Swapping residues in a nanobody against holo-[acyl-carrier-protein] synthase

The target is holo-[acyl-carrier-protein] synthase from Planctomycetota.

Target sequence: MATLGIGTTIVECVRIANMIDRHGEQFLLRVYTGSEIDRCVESAQASQMFASRWAAKEATLKAMNCYRQQIMWTDIEVVVDRATGPSISLYGRAQQWAEMHGIETLHVSLAACRTHATAYVVATDED

Starting nanobody, numbered sequentially along the chain: QVQLQESGGGLVQAGGSLRLSCAASGRTDSIFLMGWYRQAPGKERELVATINNRGYTYYADSVRGRFTIARDNAKNTVYLQMNSLNPEDTAVYYCNASEQGFGPEDFYDYWGQGTQVTVSS

This is the structural model for those sequences.
């Protein structure tokens, strides 16, 4: 197993909250999948949850070395399972990029507090 | 460069239906959001409906339940089925497509030329 890339992102929760306030559902539709929106919107900690998924998507782009490649953010899906933790699913051009570059697995860890969210992503060539 | 071609507008009696189509061509593989806006004379352009590349939809309150947006990704085409039309729906309808730019906050909007929808009483 080889590490092909690593990415980390820190984002202010208030920045994400401000984007949602300014642009409403148009912002959400541009960044998040329906499943992500459904999971986050009903939470008392919605700002933190949206921010953590933003951080994970950006960290994924960094780990895959495709941050500047016009990858649709809705093609990077963050799934957080209570028992097994966070995982990343890729679709569309993000998936094609990963396949082209031998990326088999994305490992992700998330953390957040009231003011900030962070994500750490490692791309590997094996499970 | 993305080009948008609208069709399906016209004159219809109140209570009638129309189906708008918008085909996207050019560099369409970065188009994450497509939709319809409308502008009545003397009013600002307003959002009608949008659909993203994953099929998630949004509708303005004034059209919810009457209009349906659908997207055919293989044809890069978005459709707006407009049912139970009333005179207040009279406007120029513009197709919109949003392309993902180089950062998550960078996106480029493309607009069609507009198609007139007129609902007579």
């Amino acid at each position: 197993m080889a590490t092909l890339g690593i990415g980390t992102t820190i984002v202010e929760c208030v920045r994400i909250a401000n984007m949602i306030d300014r642009h409403g559902e148009q912002f959400l539709l541009r960044v998040y999948t329906g499943s992500e929106i459904d999971r986050c919107v009903e939470s008392a900690q919605a700002s933190q949850m949206f921010a953590s998924r933003w951080a994970a998507k950006e960290a994924t782009l960094k780990a895959m070395n495709c941050y500047r490649q016009q990858i649709m953010w809705t093609d990077i899906e963050v799934v957080v399972d209570r028992a097994t933790g966070p995982s990343i699913s890729l679709y569309g051009r993000a998936q094609q990029w990963a396949e082209m570059h031998g990326i088999e697995t994305l490992h992700v860890s998330l953390a957040a507090c009231r003011t900030h969210a962070t994500a750490y992503v490692v791309a590997t060539d094996e499970d | 460069q993305v080009q948008l071609q609208e069709s399906g507008g016209g004159l219809v009696q109140a209570g009638g239906s129309l189906r708008l189509s918008c085909a996207a061509s050019g560099r369409t593989d970065s188009i994450f959001l497509m939709g319809w806006y409308r502008q009545a004379p003397g009013k600002e352009r307003e959002l009608v409906a949008t659909i993203n590349n994953r099929g998630y939809t949004y509708y303005a309150d004034s059209v919810r339940g009457r209009f349906t947006i659908a997207r055919d990704n293989a044809k890069n085409t978005v459709y707006l089925q407009m049912n139970s039309l009333n005179p207040e729906d009279t406007a120029v309808y513009y197709c919109n497509a949003s392309e993902q730019g180089f950062g998550p906050e960078d996106f480029y909007d493309y607009w069609g030329q507009g198609t007139q929808v007129t609902v007579s009483s």

Every structure and outcome here is a computed prediction, with no experimental confirmation.

Problem: What does the binder swap G101F do to complex formation?

Solution: Complex formation is predicted to be disfavoured. The swap puts a bulky ring in place of a flexible glycine in CDR3, the third binding loop. Neither version can be placed reliably on the target, so contacts cannot explain the drop. The starting sequence remains the incumbent, the best design so far.

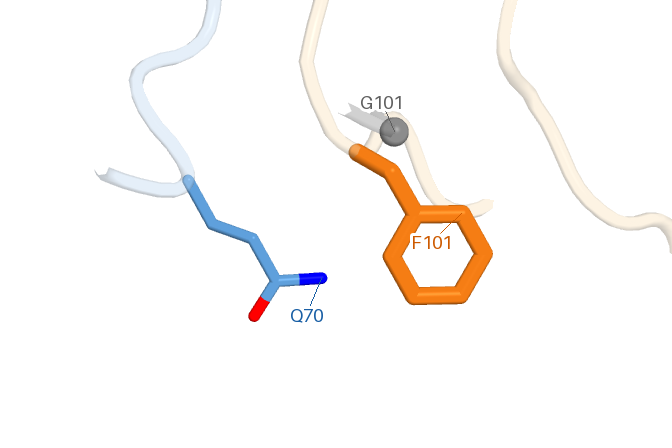
G101F near target Q70, with the old side chain in gray, the new one in orange and target residues in blue. Throughout, dashed lines are the polar contacts of just the one model drawn; the discussion ignores those that don't recur across predictions.

Problem: Is N53Q/P104V likely to harm binding?

Solution: Yes, it is predicted to be harmful. This design lengthens an amide side chain in CDR2 and replaces a rigid proline in CDR3. There is still no dependable pose to interpret, and the two effects cannot be separated. Neither swap is kept.

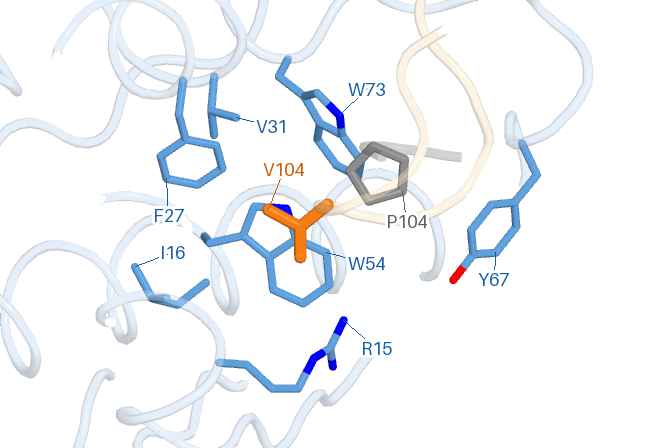
P104V among target residues including F27, V31, W54 and W73.

Problem: Can I order S98E without worrying about losing binding?

Solution: Yes, binding is expected to improve. With glutamate at this CDR3 position, the binder takes up a well-defined pose. E98 hydrogen bonds to target Q26 and forms a salt bridge with target R30. Glutamate probably suits this helix because it offers both the reach and the negative charge that serine lacks. This design becomes the incumbent.

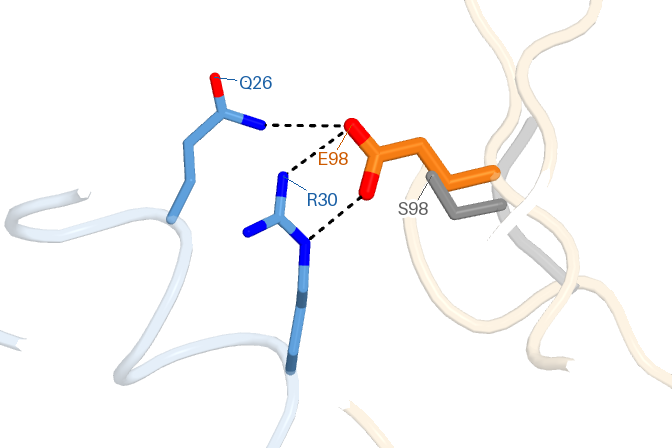
S98E with target Q26 and R30.

Problem: Is D29T/R54A positive, negative or null for affinity?

Solution: Strongly negative, by prediction. In the incumbent, D29 in CDR1 holds target R93 through a salt bridge and a backbone hydrogen bond, while R54 in CDR2 rests against target T74 and Y91. With both charged side chains replaced, the pose becomes uncertain again. Either swap could be responsible, and both are dropped.

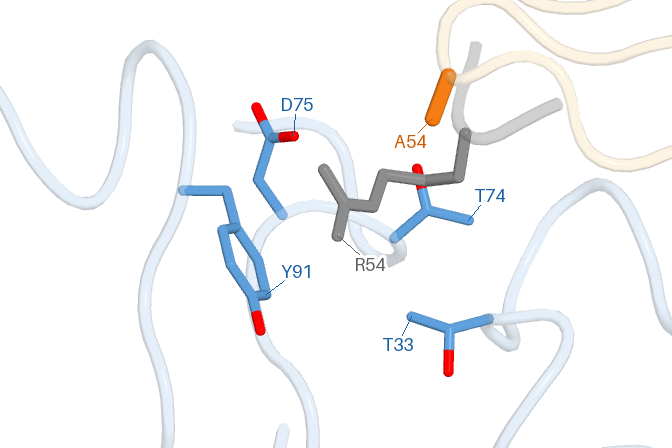
R54A with target T33, T74, D75 and Y91.

Problem: Is N52Q likely to make the binder stickier toward the target?

Solution: Yes, it is predicted to be much stickier. N52 in CDR2 already lies against target L29 and hydrogen bonds to its backbone. Glutamine keeps both contacts and adds a bond to the backbone of target Y32, plausibly because it is one carbon longer.

The neighbours adjust too. Binder R54 trades packing on target T74 for a bond to its backbone and a salt bridge with target D75, and binder Y58 settles onto target L29. These gains appear to outweigh the contacts that binder N53 and Q100 lose with target M72 and I71. N52Q joins S98E in the incumbent.

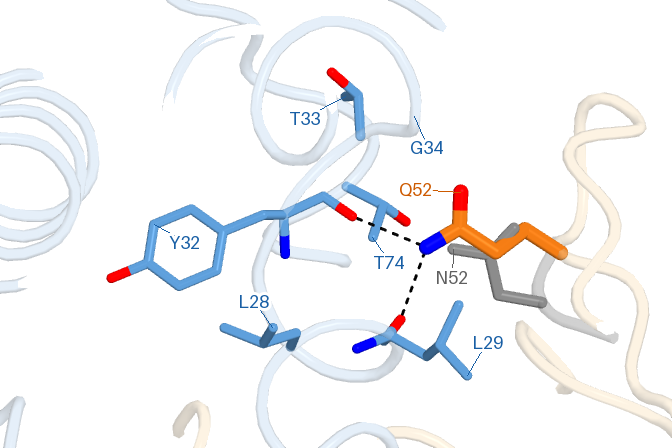
N52Q with target L29, Y32, T74 and nearby residues.

Problem: How does Y56L affect complex formation?

Solution: Complex formation is predicted to be strongly disfavoured. Y56 in CDR2 covers target L29 and G34 and hydrogen bonds to target D38. Leucine, shorter and without a hydroxyl, keeps only the L29 contact. Binder R54 also loses its bonds to target T74 and D75, suggesting that the tyrosine helps seat the whole loop. The incumbent stands.

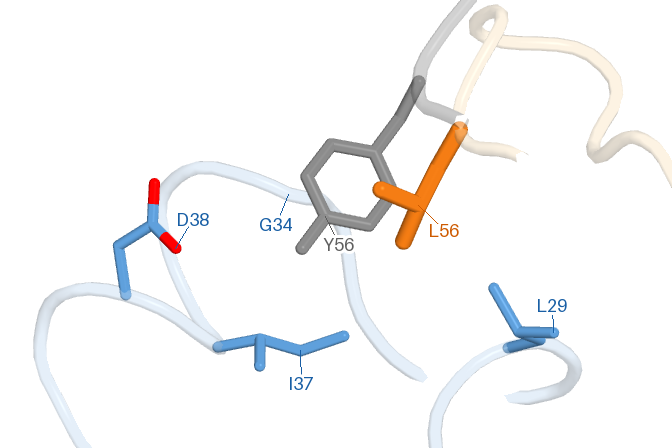
Y56L with target L29, G34, I37 and D38.

Problem: Is S30N/R54K likely to harm binding?

Solution: Yes, modelled binding is weaker. In CDR1, asparagine preserves the serine's hydrogen bond to target R93. In CDR2, lysine keeps the salt bridge with target D75 and the packing on Y91, but misses the backbone of T74. That lost bond may matter, although CDR3 gains contacts with target I71 and R68, so the cause is unclear. The pair is set aside.

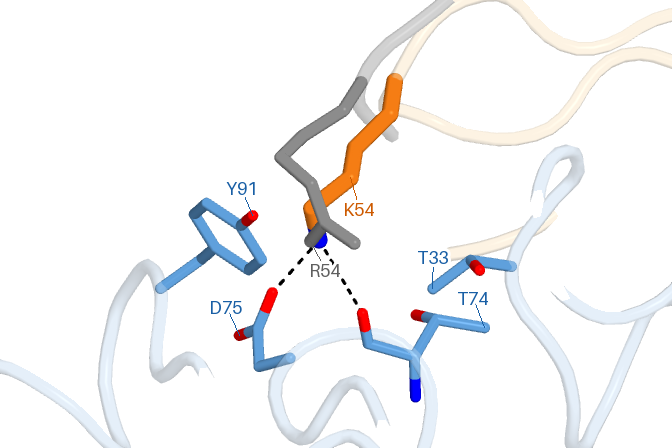
R54K with target T33, T74, D75 and Y91.

Problem: Can I order G101L without worrying about losing binding?

Solution: Yes, binding is expected to hold steady. G101 in CDR3 only grazes target Q70, and leucine does little more, brushing Q69 and Q70. Next door, binder Q100 gains bonds to the backbone of target R30 and W73 but leaves M72, while binder F102 moves from target Q70 to R68. The changes seem to cancel, and the incumbent keeps its glycine.

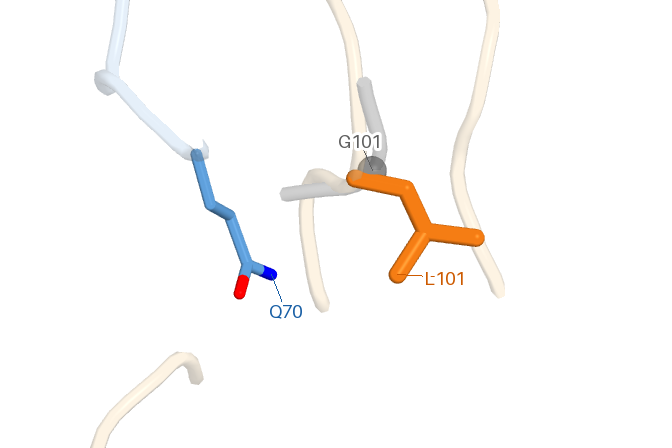
G101L near target Q70.

Problem: Is Y58H/E105D positive, negative or null for affinity?

Solution: Negative, according to the prediction. Histidine in CDR2 retains the tyrosine's packing on target E25 and L29 and adds a hydrogen bond to E25. In CDR3, however, shortening E105 to aspartate gives up a salt bridge with target R15 and close contact with M19. That looks like the costlier swap, since the same charge does less from farther away, but it is not tested alone. Neither is kept.

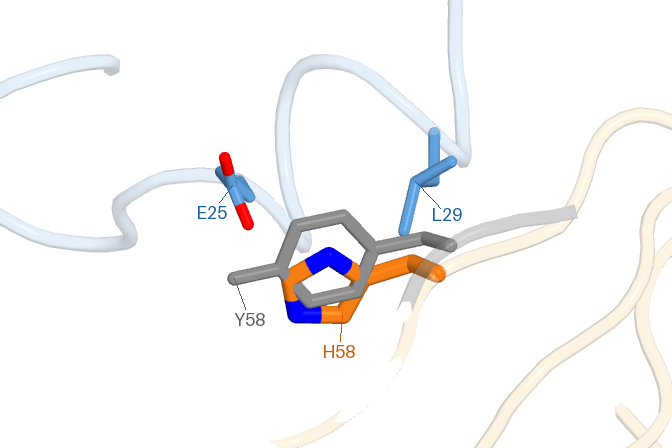
Y58H with target E25 and L29.

Problem: Is Y58N/F107L likely to make the binder stickier?

Solution: No, it is predicted to be far less sticky. Two aromatic rings go at once: Y58 in CDR2, which sits on target E25 and L29, and F107 in CDR3, which leans on target R30. The design no longer has a reliable pose, perhaps because the smaller side chains cannot cover those surfaces. The incumbent is unchanged.

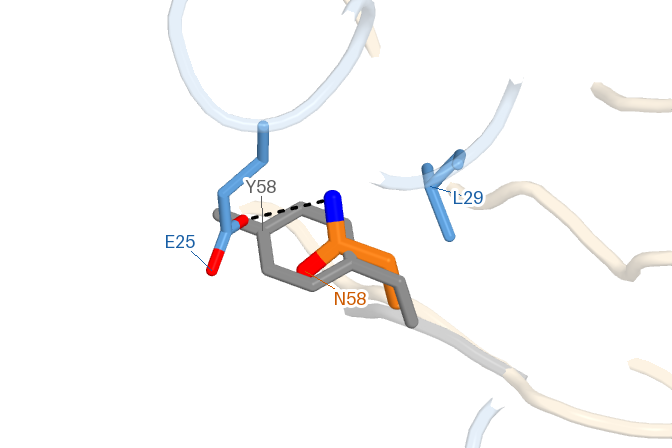
Y58N with target E25 and L29.

Problem: What does F32A/F107Y do to complex formation?

Solution: Complex formation is predicted to be favoured. Alanine in CDR1 surrenders most of F32's contact with target R30 and M72, while tyrosine in CDR3 stays on R30 and also reaches target H23. Binder L33 now meets R30 as well, and binder Q100 bonds to the backbone of target I71 and W73. CDR3 lets go of target Q70, and its P104 leaves target W73.

Removing one ring may let the loops settle, or the added hydroxyl may usefully extend the other. Neither swap can claim the credit alone, and both enter the incumbent.

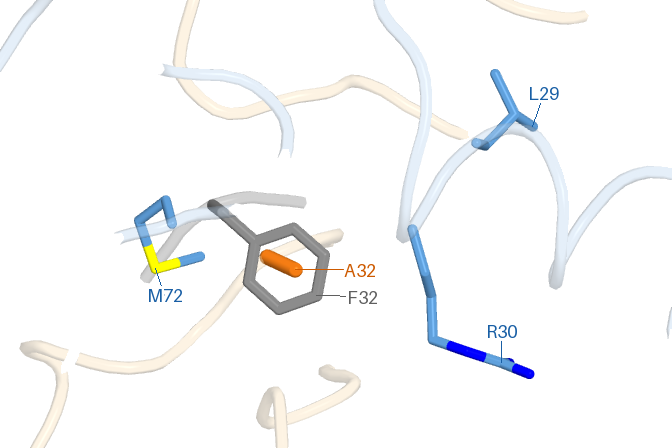
F32A with target L29, R30 and M72.

Problem: Is G103R likely to harm binding?

Solution: No, it is predicted to be neutral. G103 in CDR3 only skims target W54 and W73. Arginine brings a positive charge near target R15, which might be expected to repel it, but the flexible side chain may soften that cost. Meanwhile, binder P104 takes over from Q100 in packing against target W73. The swap is not adopted.

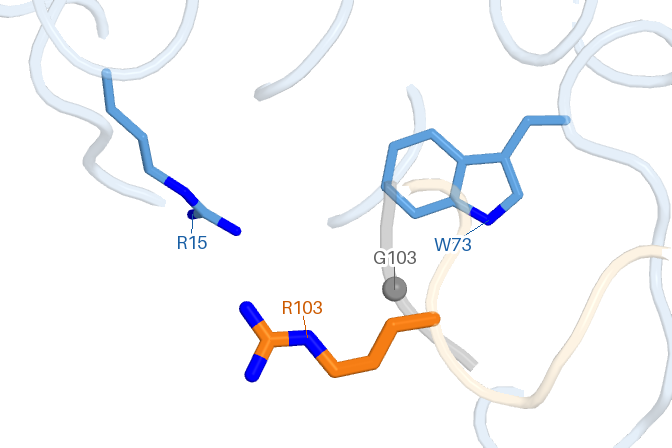
G103R with target R15 and W73.

Problem: Can I order R54I/F102P without worrying about losing binding?

Solution: Yes, predicted binding is about the same. Isoleucine in CDR2 loses the arginine's bonds to target T74 and D75 and its contact with Y91. It nestles against target T33 and T74 instead, and binder N53 gains a hydrogen bond to T74, which may compensate. Position 102 in CDR3 hardly meets the target either way. The incumbent stays, though its salt bridge to D75 appears replaceable.

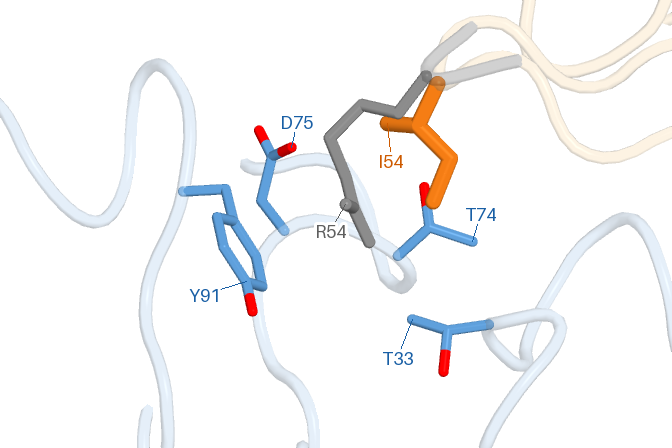
R54I with target T33, T74, D75 and Y91.

Problem: Is T50Q/E105T positive, negative or null for affinity?

Solution: The computed effect is negative. Glutamine in CDR2 stays on target L29 but loses the threonine's hydrogen bond to target Q26. In CDR3, T105 touches target F27 in place of R15 and M19. Despite some new contacts elsewhere, binder E98 also loses its bond to Q26, and binder D29 its salt bridge with target R93. These polar losses probably explain the drop, and both swaps are discarded.

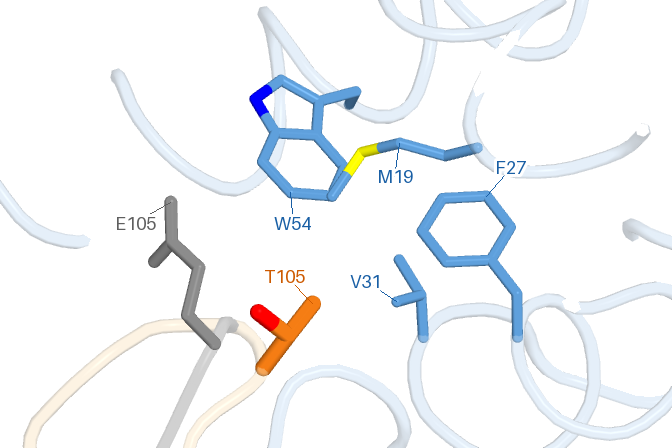
E105T with target M19, F27, V31 and W54, the old binder overlaid on the new pose.

Problem: Is T57A likely to make the binder stickier?

Solution: No, predicted binding is essentially unchanged. Although it lies between two contacting tyrosines in CDR2, position 57 makes no consistent contact as either threonine or alanine, so trimming it presumably costs little. The incumbent keeps T57.

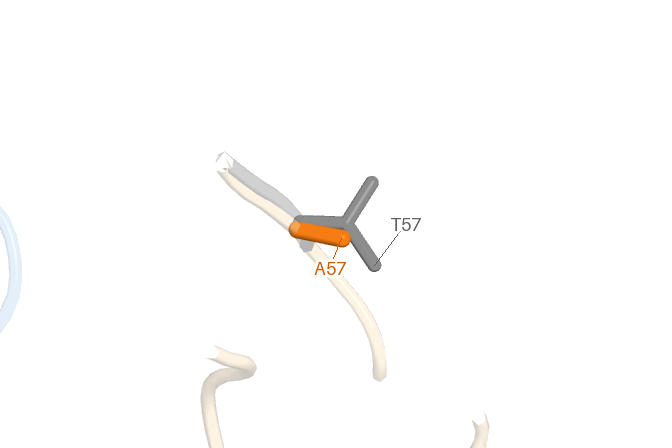
T57A, with no target residue close enough to draw.

Problem: How does F102L affect complex formation?

Solution: It is predicted to leave complex formation about the same. F102 in CDR3 makes only glancing contact with target Y67 and W73, and leucine just brushes W73, so the ring seems to contribute little. A new hydrogen bond from binder N53 to target T74 brings no clear gain. The incumbent holds.

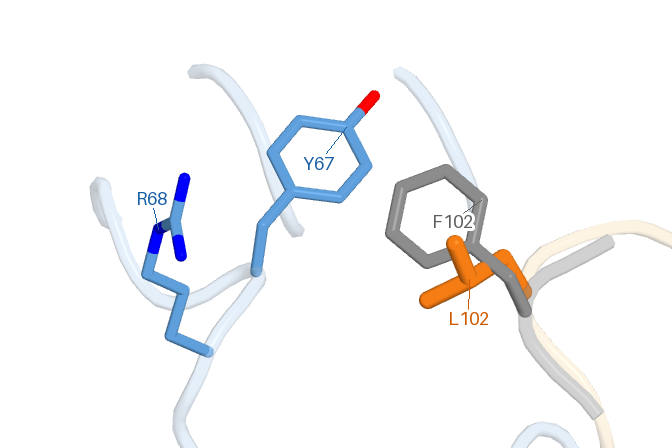
F102L with target Y67 and R68.

Problem: Is S30G likely to harm binding?

Solution: No, the modelled effect is neutral. S30 in CDR1 bonds to target R93 in an earlier design, but in the incumbent it merely grazes target Q70 and M72. Glycine still skims M72, so there is apparently little to lose. The swap is not carried forward.

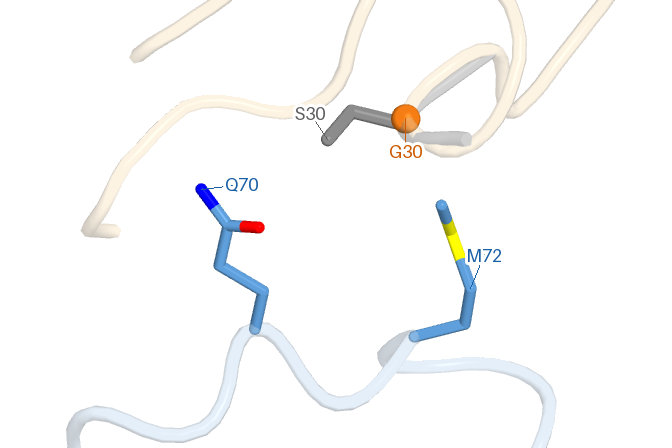
S30G with target Q70 and M72.

The best design overall is F32A/N52Q/S98E/F107Y. It has a confidently modelled interface and is predicted to bind far better than the start.

Final sequence: QVQLQESGGGLVQAGGSLRLSCAASGRTDSIALMGWYRQAPGKERELVATIQNRGYTYYADSVRGRFTIARDNAKNTVYLQMNSLNPEDTAVYYCNAEEQGFGPEDYYDYWGQGTQVTVSS

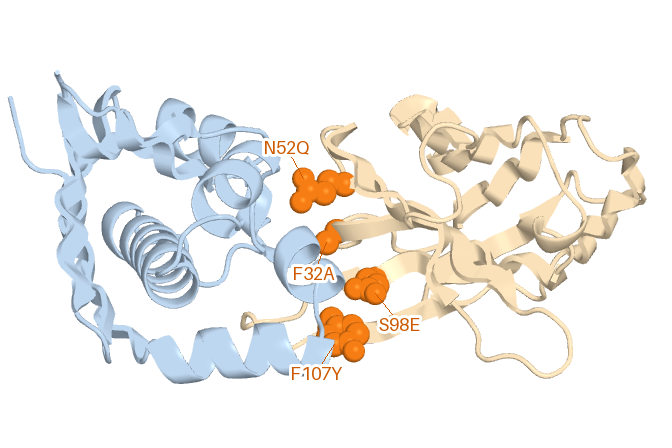
The whole final complex, with the target in pale blue, the binder in pale orange and the side chains changed from the start as orange spheres.

So what does this target want from a binder? The predictions favour a close fit around target Q26, L29 and R30. Glutamate at binder position 98 pairs with R30 and joins binder T50 and framework Y37 in hydrogen bonding to Q26. Glutamine at 52 reaches the target backbone at L29 and Y32. Binder L33, Y56 and Y58 supply packing around L29, with Y56 also bonding to target D38. A small residue at binder position 32 and tyrosine at 107 are favoured as a pair.

Around that centre, the favoured designs keep acidic side chains at binder positions 29 and 105, facing target R93 and R15, with glutamate providing the reach at 105. Binder Q100 offers an amide to the backbone of target I71 and W73, and binder P104 offers a nonpolar ring to target F27 and W54. Binder position 54 is less clear-cut: arginine is retained and isoleucine is tolerated, while alanine and lysine appear in poorer designs, each replacement alongside another swap.

The predictions argue against trading binder Y56 for leucine. On the evidence of paired swaps, they also discourage shortening E105, replacing D29 or T50, and removing the rings at 58 and 107 together. Once the pose is established, binder positions 30, 57 and 101 to 103 make little contact, and the single swaps tried there bring no predicted gain.